User: What surface does this antibody Fv cover on its target, acetolactate synthase from Rhodosalinus halophilus?

Target: MPLVVANIPALRAPVLHALRGAALGLVAGLPLGASEPAAPSGQPLEFVEVIAEELPEGPLLRYRYVAPEAGTLTFEAREADFAHLCQAHALPHARAAGQEPARIVVSLAEAPVAFAVYDPDVAQFFEAYRIEDGRCIWEPF

Starting design: VH: EVQLQQSGAELVRAGSSVKMSCKASGYTSTSSVDNWVKQRPGQGLEWIGYIIIKDGNTKYNEKFKGKTTLTVDKSSSTAYMQLRSLTSEDSAVYFCARRPYDKYGKYLLYWGQGTTLTVSS VL: DIQMTQTTSSLSASLGDRVTISCRASQDIEFFLNWYQQKPDGTVKLLIYYASSLQSGVPSRFSGSGSGTDYSLTISNLEQEDIATYFCQQDYISPLTFGGGTKLEIK

Folding the sequences together gives this model.
Amino acid sequence: MPLVVANIPALRAPVLHALRGAALGLVAGLPLGASEPAAPSGQPLEFVEVIAEELPEGPLLRYRYVAPEAGTLTFEAREADFAHLCQAHALPHARAAGQEPARIVVSLAEAPVAFAVYDPDVAQFFEAYRIEDGRCIWEPF
Amino acid sequence: EVQLQQSGAELVRAGSSVKMSCKASGYTSTSSVDNWVKQRPGQGLEWIGYIIIKDGNTKYNEKFKGKTTLTVDKSSSTAYMQLRSLTSEDSAVYFCARRPYDKYGKYLLYWGQGTTLTVSS
Amino acid sequence: DIQMTQTTSSLSASLGDRVTISCRASQDIEFFLNWYQQKPDGTVKLLIYYASSLQSGVPSRFSGSGSGTDYSLTISNLEQEDIATYFCQQDYISPLTFGGGTKLEIK
């Protein structure tokens, strides 16, 4: 029973996501708990969108970011950024929108790329987290 | 370059337990993730689970819960797999494998040579 | 679990031939598909990751393609060293699952 939510930029709160993705000049009503993403490495980050999927294991949310410098980091620095993005940005953002995901996938793309589009010239990095008792638990597989 | 050295072949009696090892050399990271894969003679590959070297966190394929226990000695970057209550169904080659640290990577890049387990009655 | 199917369990081909090995997933796996080669001595190595990306050191006669549920490994200009069993494997959703393998013989 694969459920694919292909190329939908918004979750339960499409107005919030659409304003972030489409209305770069509209900053009114930034949601509480959806702070600008930051990472321990200090690399530049931009939150792009959330894609929701229903999987047999439960709801999956894909949090997509643009991170032009992700490829220059060591694995350890990038891993710490991923974990922080899950715990301090993605999960609170999902909960503010009334979502209770079973898993979060964080992705970092070095340049903008549309969801489900493969661009061999754009490096992308992905890490998955199981959500358990409000904690992001890294699932490398 | 990373190399995975597995412990030697085992011949054990049914009903007993066995513990095999996988030691990494070359570049080793605390973020290393050691996977285990079973291959019965003339058959395909089954993923058993993983252990994260730095913190010992595990995930098991449901088929292998209760059969296997994964542990780690992070100071030596050595992972261990224990199989309990051995039967002839456990006779197989067991591989350890580690994922890379790469942009599209949950694939298994580094493979050990395999440990052959033979369970006798 | 995602089932991975390689319907051809073995095939024979001549040196210099072009062969294609198919792999089908039970659901869309969005290019999260890898190909492995197992030589007769049992050693395993990665050939292709992310459906079509060639691993460093792998000859360019190997290529991967596909999308959605259907993926392929193509070997052009077969050489004696290509005698092996080839496995596909998805890494989209845990547990990781492998195809049943396709044994390639040169004849």

Expert: It covers the target's hydrophobic C-terminal tail and nearby aromatic patches edged with charged residues. All structures and binding changes here are computed predictions, not laboratory measurements.

Numbering is sequential along each chain. Binder residues carry VH or VL, and unlabelled residues are the target's. Each variant builds on the running best, initially the starting design.

User: What does VL I93L do?

Expert: Predicted binding is about the same, so the replacement is not kept. Isoleucine rests against L55, whereas leucine only grazes A10 and R12 in a shifted pose. VH K106 trades packing against P140 and F141 for a salt bridge with E127.

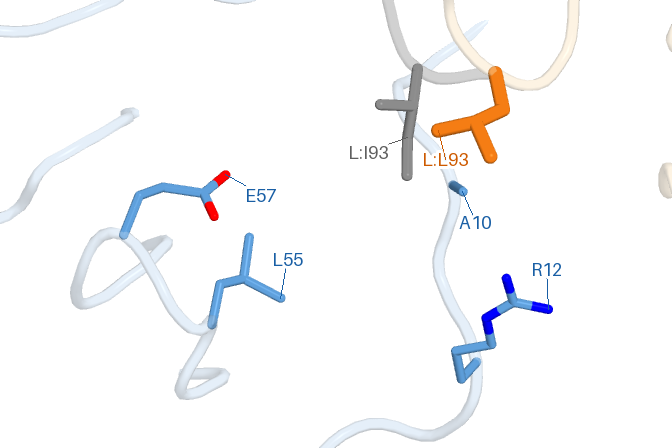
VL I93L is shown with the old side chain gray, the new one orange, and target A10, R12 and L55 blue. These views use one predicted model apiece and draw its polar contacts as dashes; the discussion ignores those that don't recur across predictions.

User: And VH S31N + VL L96Y?

Expert: This variant is a far poorer predicted binder. Originally, VH S31 touches F75 and hydrogen-bonds to E79, while VL L96 lies against F141. The larger side chains may crowd these sites, but no reliable pose emerges to confirm that.

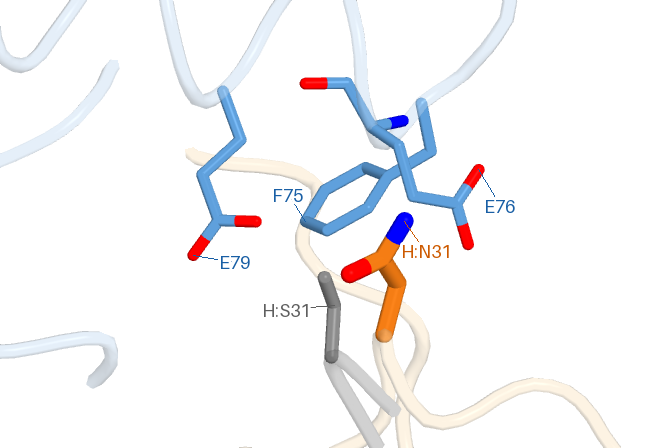
VH S31N is overlaid on the earlier pose beside target F75, E76 and E79.

User: What about VH D34N + VH Y104G + VL E30Y?

Expert: It greatly outperforms the start in silico and becomes the running best. VL E30 sits near the similarly negative E53; tyrosine removes that likely repulsion and packs against F115 and A116. VH Y104G gives up ring contacts with Q124 and F126, perhaps making room for VL F31, which now reaches F126. VH position 34 has no stable target contact either way. No replacement can be credited alone.

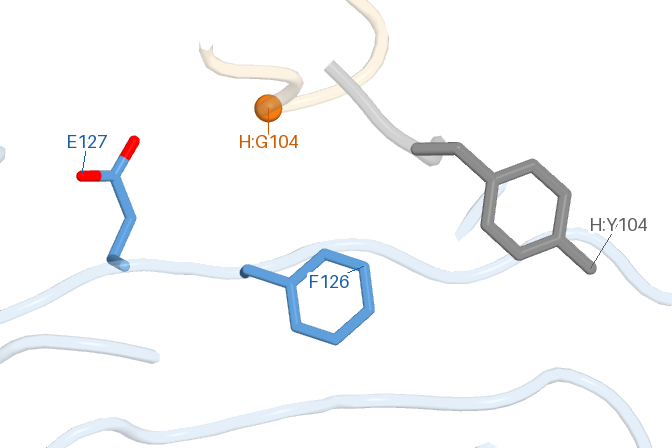
VH Y104G appears near target F126 and E127, with the old binder laid onto the new pose.

User: How does VL Y30I + VL I93R fare?

Expert: It underperforms the running best in silico. VL I30 still meets F115 and A116, and VL R93 keeps L55 while forming a salt bridge with E53. However, VL F31 loses F126, and VL Y92 loses F115 and its backbone hydrogen bond to R62. Those losses may outweigh the new charge pair.

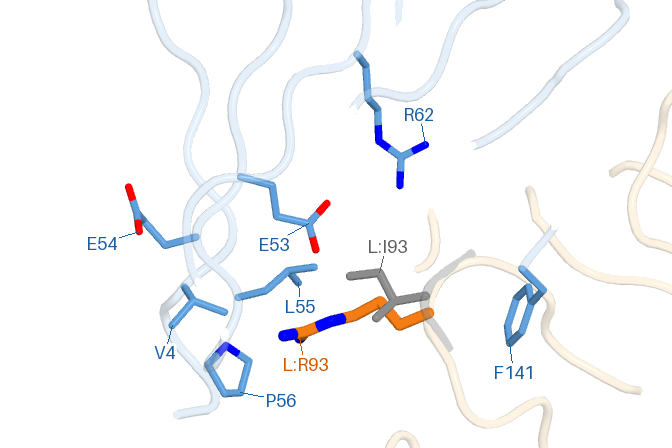
VL I93R is drawn with target E53, L55 and R62.

User: VH V33L + VL Y92L?

Expert: The result is a much poorer predicted binder, with no dependable pose. In the running best, VH V33 nestles against W138 and P140, while VL Y92 contacts E53, R62 and F115. Leucine adds bulk at the first site and cannot supply tyrosine's hydrogen bond to E53 at the second; either could matter.

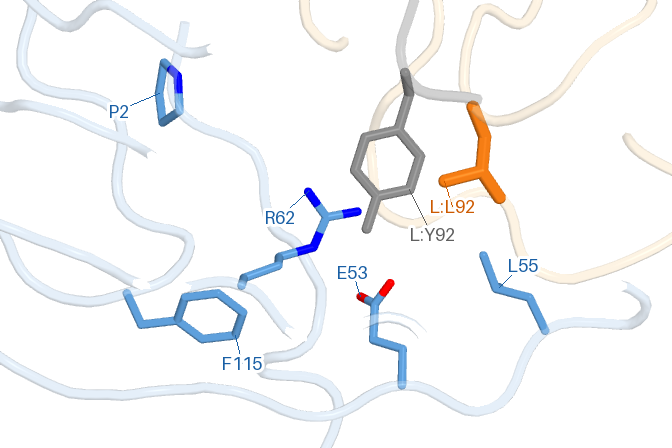
VL Y92L is shown among target E53, R62 and F115.

User: What happens with VH G104A + VL S53N?

Expert: In silico, it underperforms. Alanine presses against F125, which glycine only brushes. VL N53 keeps serine's hydrogen bond to Y118 but not its packing. The pose shifts and VL F31 leaves F126, so even an added methyl in CDR-H3 may disturb the fit, though its effect is not isolated.

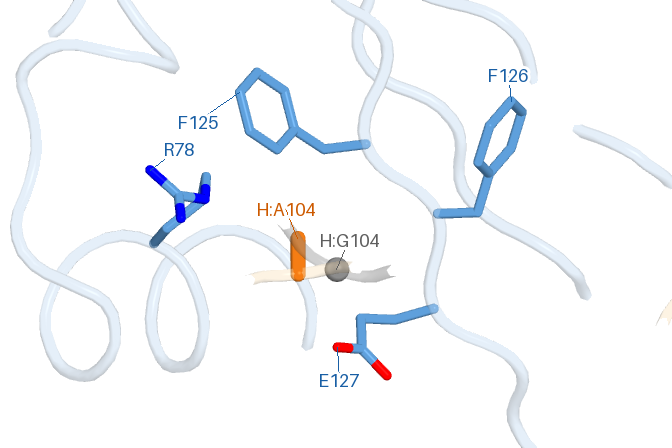
VH G104A appears beside target F125, F126 and E127.

User: And VH D102E + VL Y30M + VL F31Y?

Expert: This is a far poorer predicted binder. VH E102 preserves the backbone hydrogen bond to R78, but CDR-L1 loses contacts as the pose moves. Methionine gives up F115 and scarcely reaches A116, while VL Y31 holds Y118 without V117 or F126. The previous rings seem to fit this hydrophobic patch better.

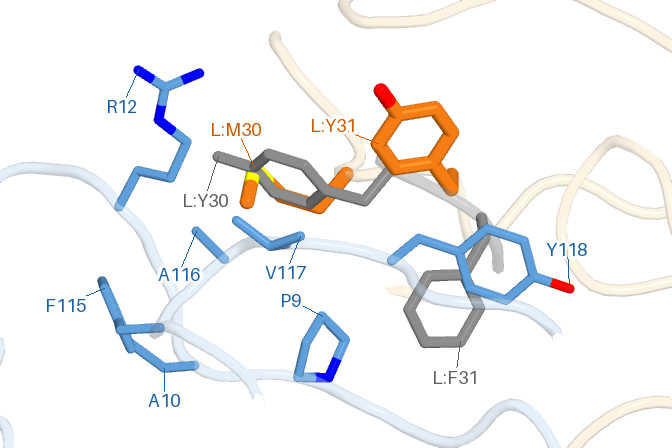
VL F31Y + VL Y30M is drawn with target F115, A116, V117 and Y118.

User: What about VH K103G + VL Y92L + VL I93S?

Expert: It underperforms badly in silico and cannot be placed with confidence. Beforehand, VH K103 only skims the target, whereas VL Y92 and VL I93 together cover E53, L55, R62 and F115. Disrupting that cover is a plausible cause, although glycine might also loosen CDR-H3.

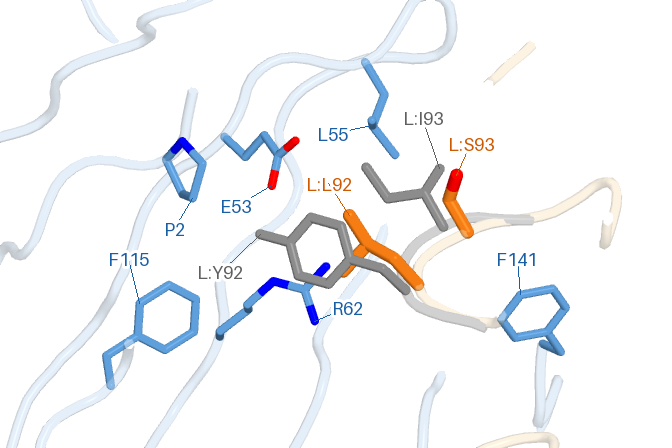
VL Y92L + VL I93S is overlaid on the earlier pose near target E53, L55 and R62.

User: VH Y101S + VL I93S?

Expert: The pair makes a much poorer predicted binder. VH position 101 has only marginal contact with F75 before and after. VL S93 loses isoleucine's packing against E53 and L55, and the pose shifts, suggesting that serine is too small or polar there.

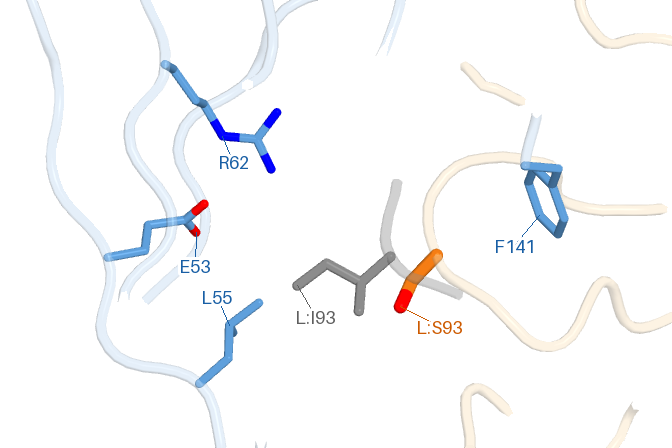
VL I93S is shown with target E53, L55 and F141.

User: How about VH S31K + VL F32L + VL I93T?

Expert: This variant underperforms by a wide margin in silico. VH S31 sits against F75 and W138, but lysine merely grazes W138. VL L32 loses the ring's contact with F126, and VL T93 loses E53 and L55. All three sites shed packing, so the cause may be shared.

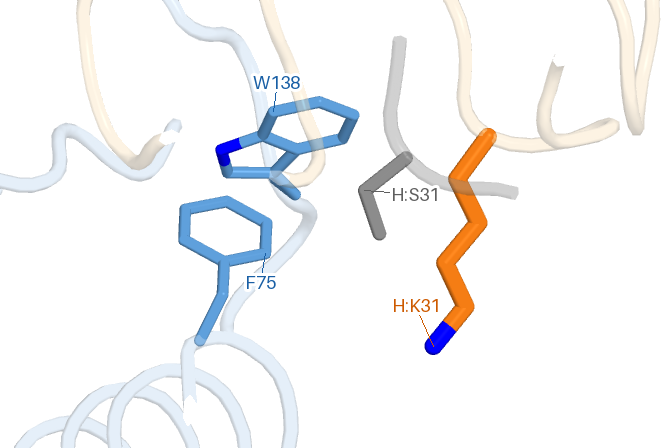
VH S31K appears near target F75 and W138.

User: What does VH K59R do?

Expert: It is about level in silico, so lysine stays. Both side chains form a salt bridge with E139 and a hydrogen bond to the F141 backbone, and both lie near the positive R103. Either cation appears to serve.

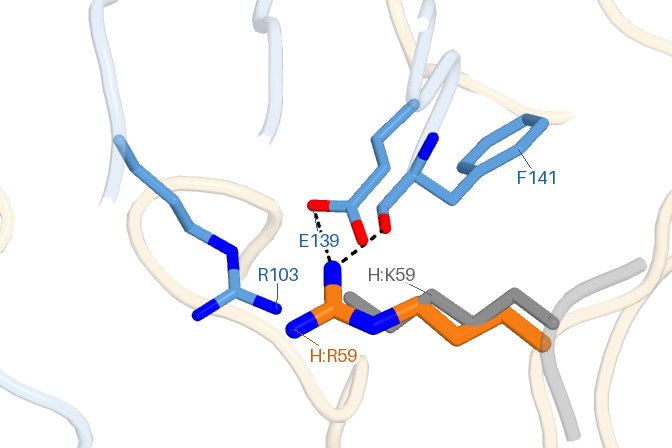
VH K59R is drawn with target R103, E139 and F141.

User: And VL Y92Q?

Expert: It is a better predicted binder and becomes the running best. Glutamine gives up tyrosine's packing and its bond to E53, and hydrogen-bonds to R62 through its side chain instead of its backbone. F141 gains VH V33, VH N35 and VH R99 as packing partners while losing VH K59 and VL D91. A slimmer polar residue may let the tail settle more favorably.

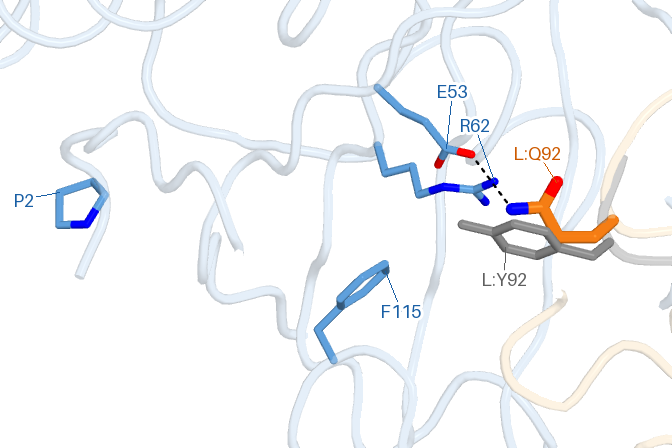
VL Y92Q is shown beside target E53, R62 and F115.

User: What about VH V33L + VH Y101P?

Expert: In silico, it underperforms heavily. Valine touches W138, P140 and F141, but leucine retains only P140, and VH N35 and VH R99 also lose F141. Proline hardly reaches F75, where tyrosine packs, and may distort CDR-H3. A poorer fit around the tail is a likely contributor.

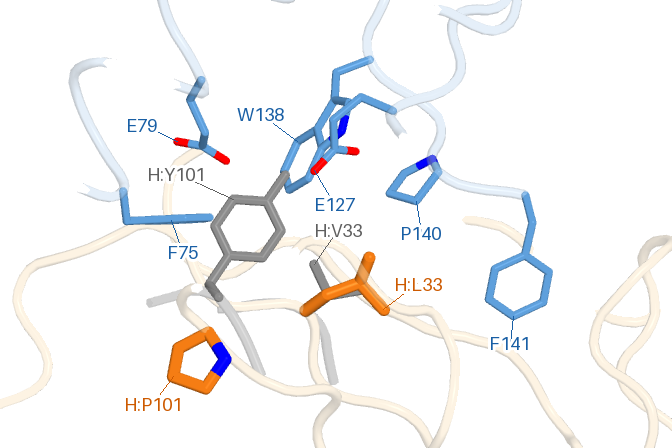
VH V33L + VH Y101P appears with target F75, W138, P140 and F141.

User: How does VH Y101V + VL I93L fare?

Expert: It outperforms the running best in silico, and both replacements are kept. Valine largely relinquishes F75, but leucine now rests on L55, which isoleucine only brushes in this background. The VH K103 backbone bonds to R78, and VL D91 regains F141. Since VL I93L alone is neutral in the starting design, the gain may depend on valine or on the intervening replacements.

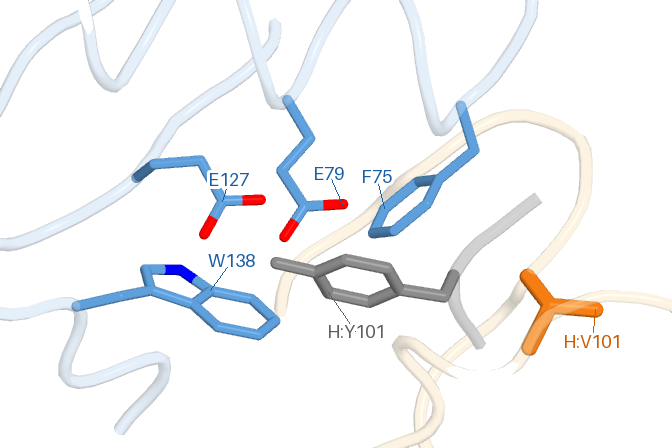
VH Y101V is drawn with target F75, E79, E127 and W138.

User: Which design is best overall?

Expert: That variant, a far better predicted binder than the start, with a confidently modelled interface. It carries VH D34N + VH Y101V + VH Y104G + VL E30Y + VL Y92Q + VL I93L.

Final design: VH: EVQLQQSGAELVRAGSSVKMSCKASGYTSTSSVNNWVKQRPGQGLEWIGYIIIKDGNTKYNEKFKGKTTLTVDKSSSTAYMQLRSLTSEDSAVYFCARRPVDKGGKYLLYWGQGTTLTVSS VL: DIQMTQTTSSLSASLGDRVTISCRASQDIYFFLNWYQQKPDGTVKLLIYYASSLQSGVPSRFSGSGSGTDYSLTISNLEQEDIATYFCQQDQLSPLTFGGGTKLEIK

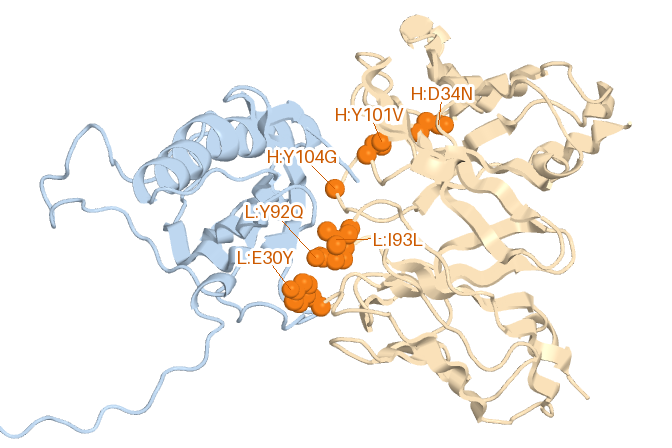
The final complex shows the target in pale blue, the binder in pale orange, and side chains differing from the start as orange spheres.

User: What does this target want from a binder?

Expert: The predictions favor snug packing around W138, P140 and F141 from VH V33, VH Y50, VH I52 and VL L96, with positive side chains at VH 59 and VH 99 facing E139 and E127. They favor aromatic VL Y30, VL F31 and VL F32 across the F115–Y118 loop and F126, polar glutamine at VL 92 for R62, leucine or isoleucine at VL 93 for L55, and glycine at VH 104.

They argue against an acid near E53, extra bulk at VH 31 or VH 33, leucine at VL 92, and small polar residues at VL 93. Most of these preferences come from combined replacements, so they remain inferences.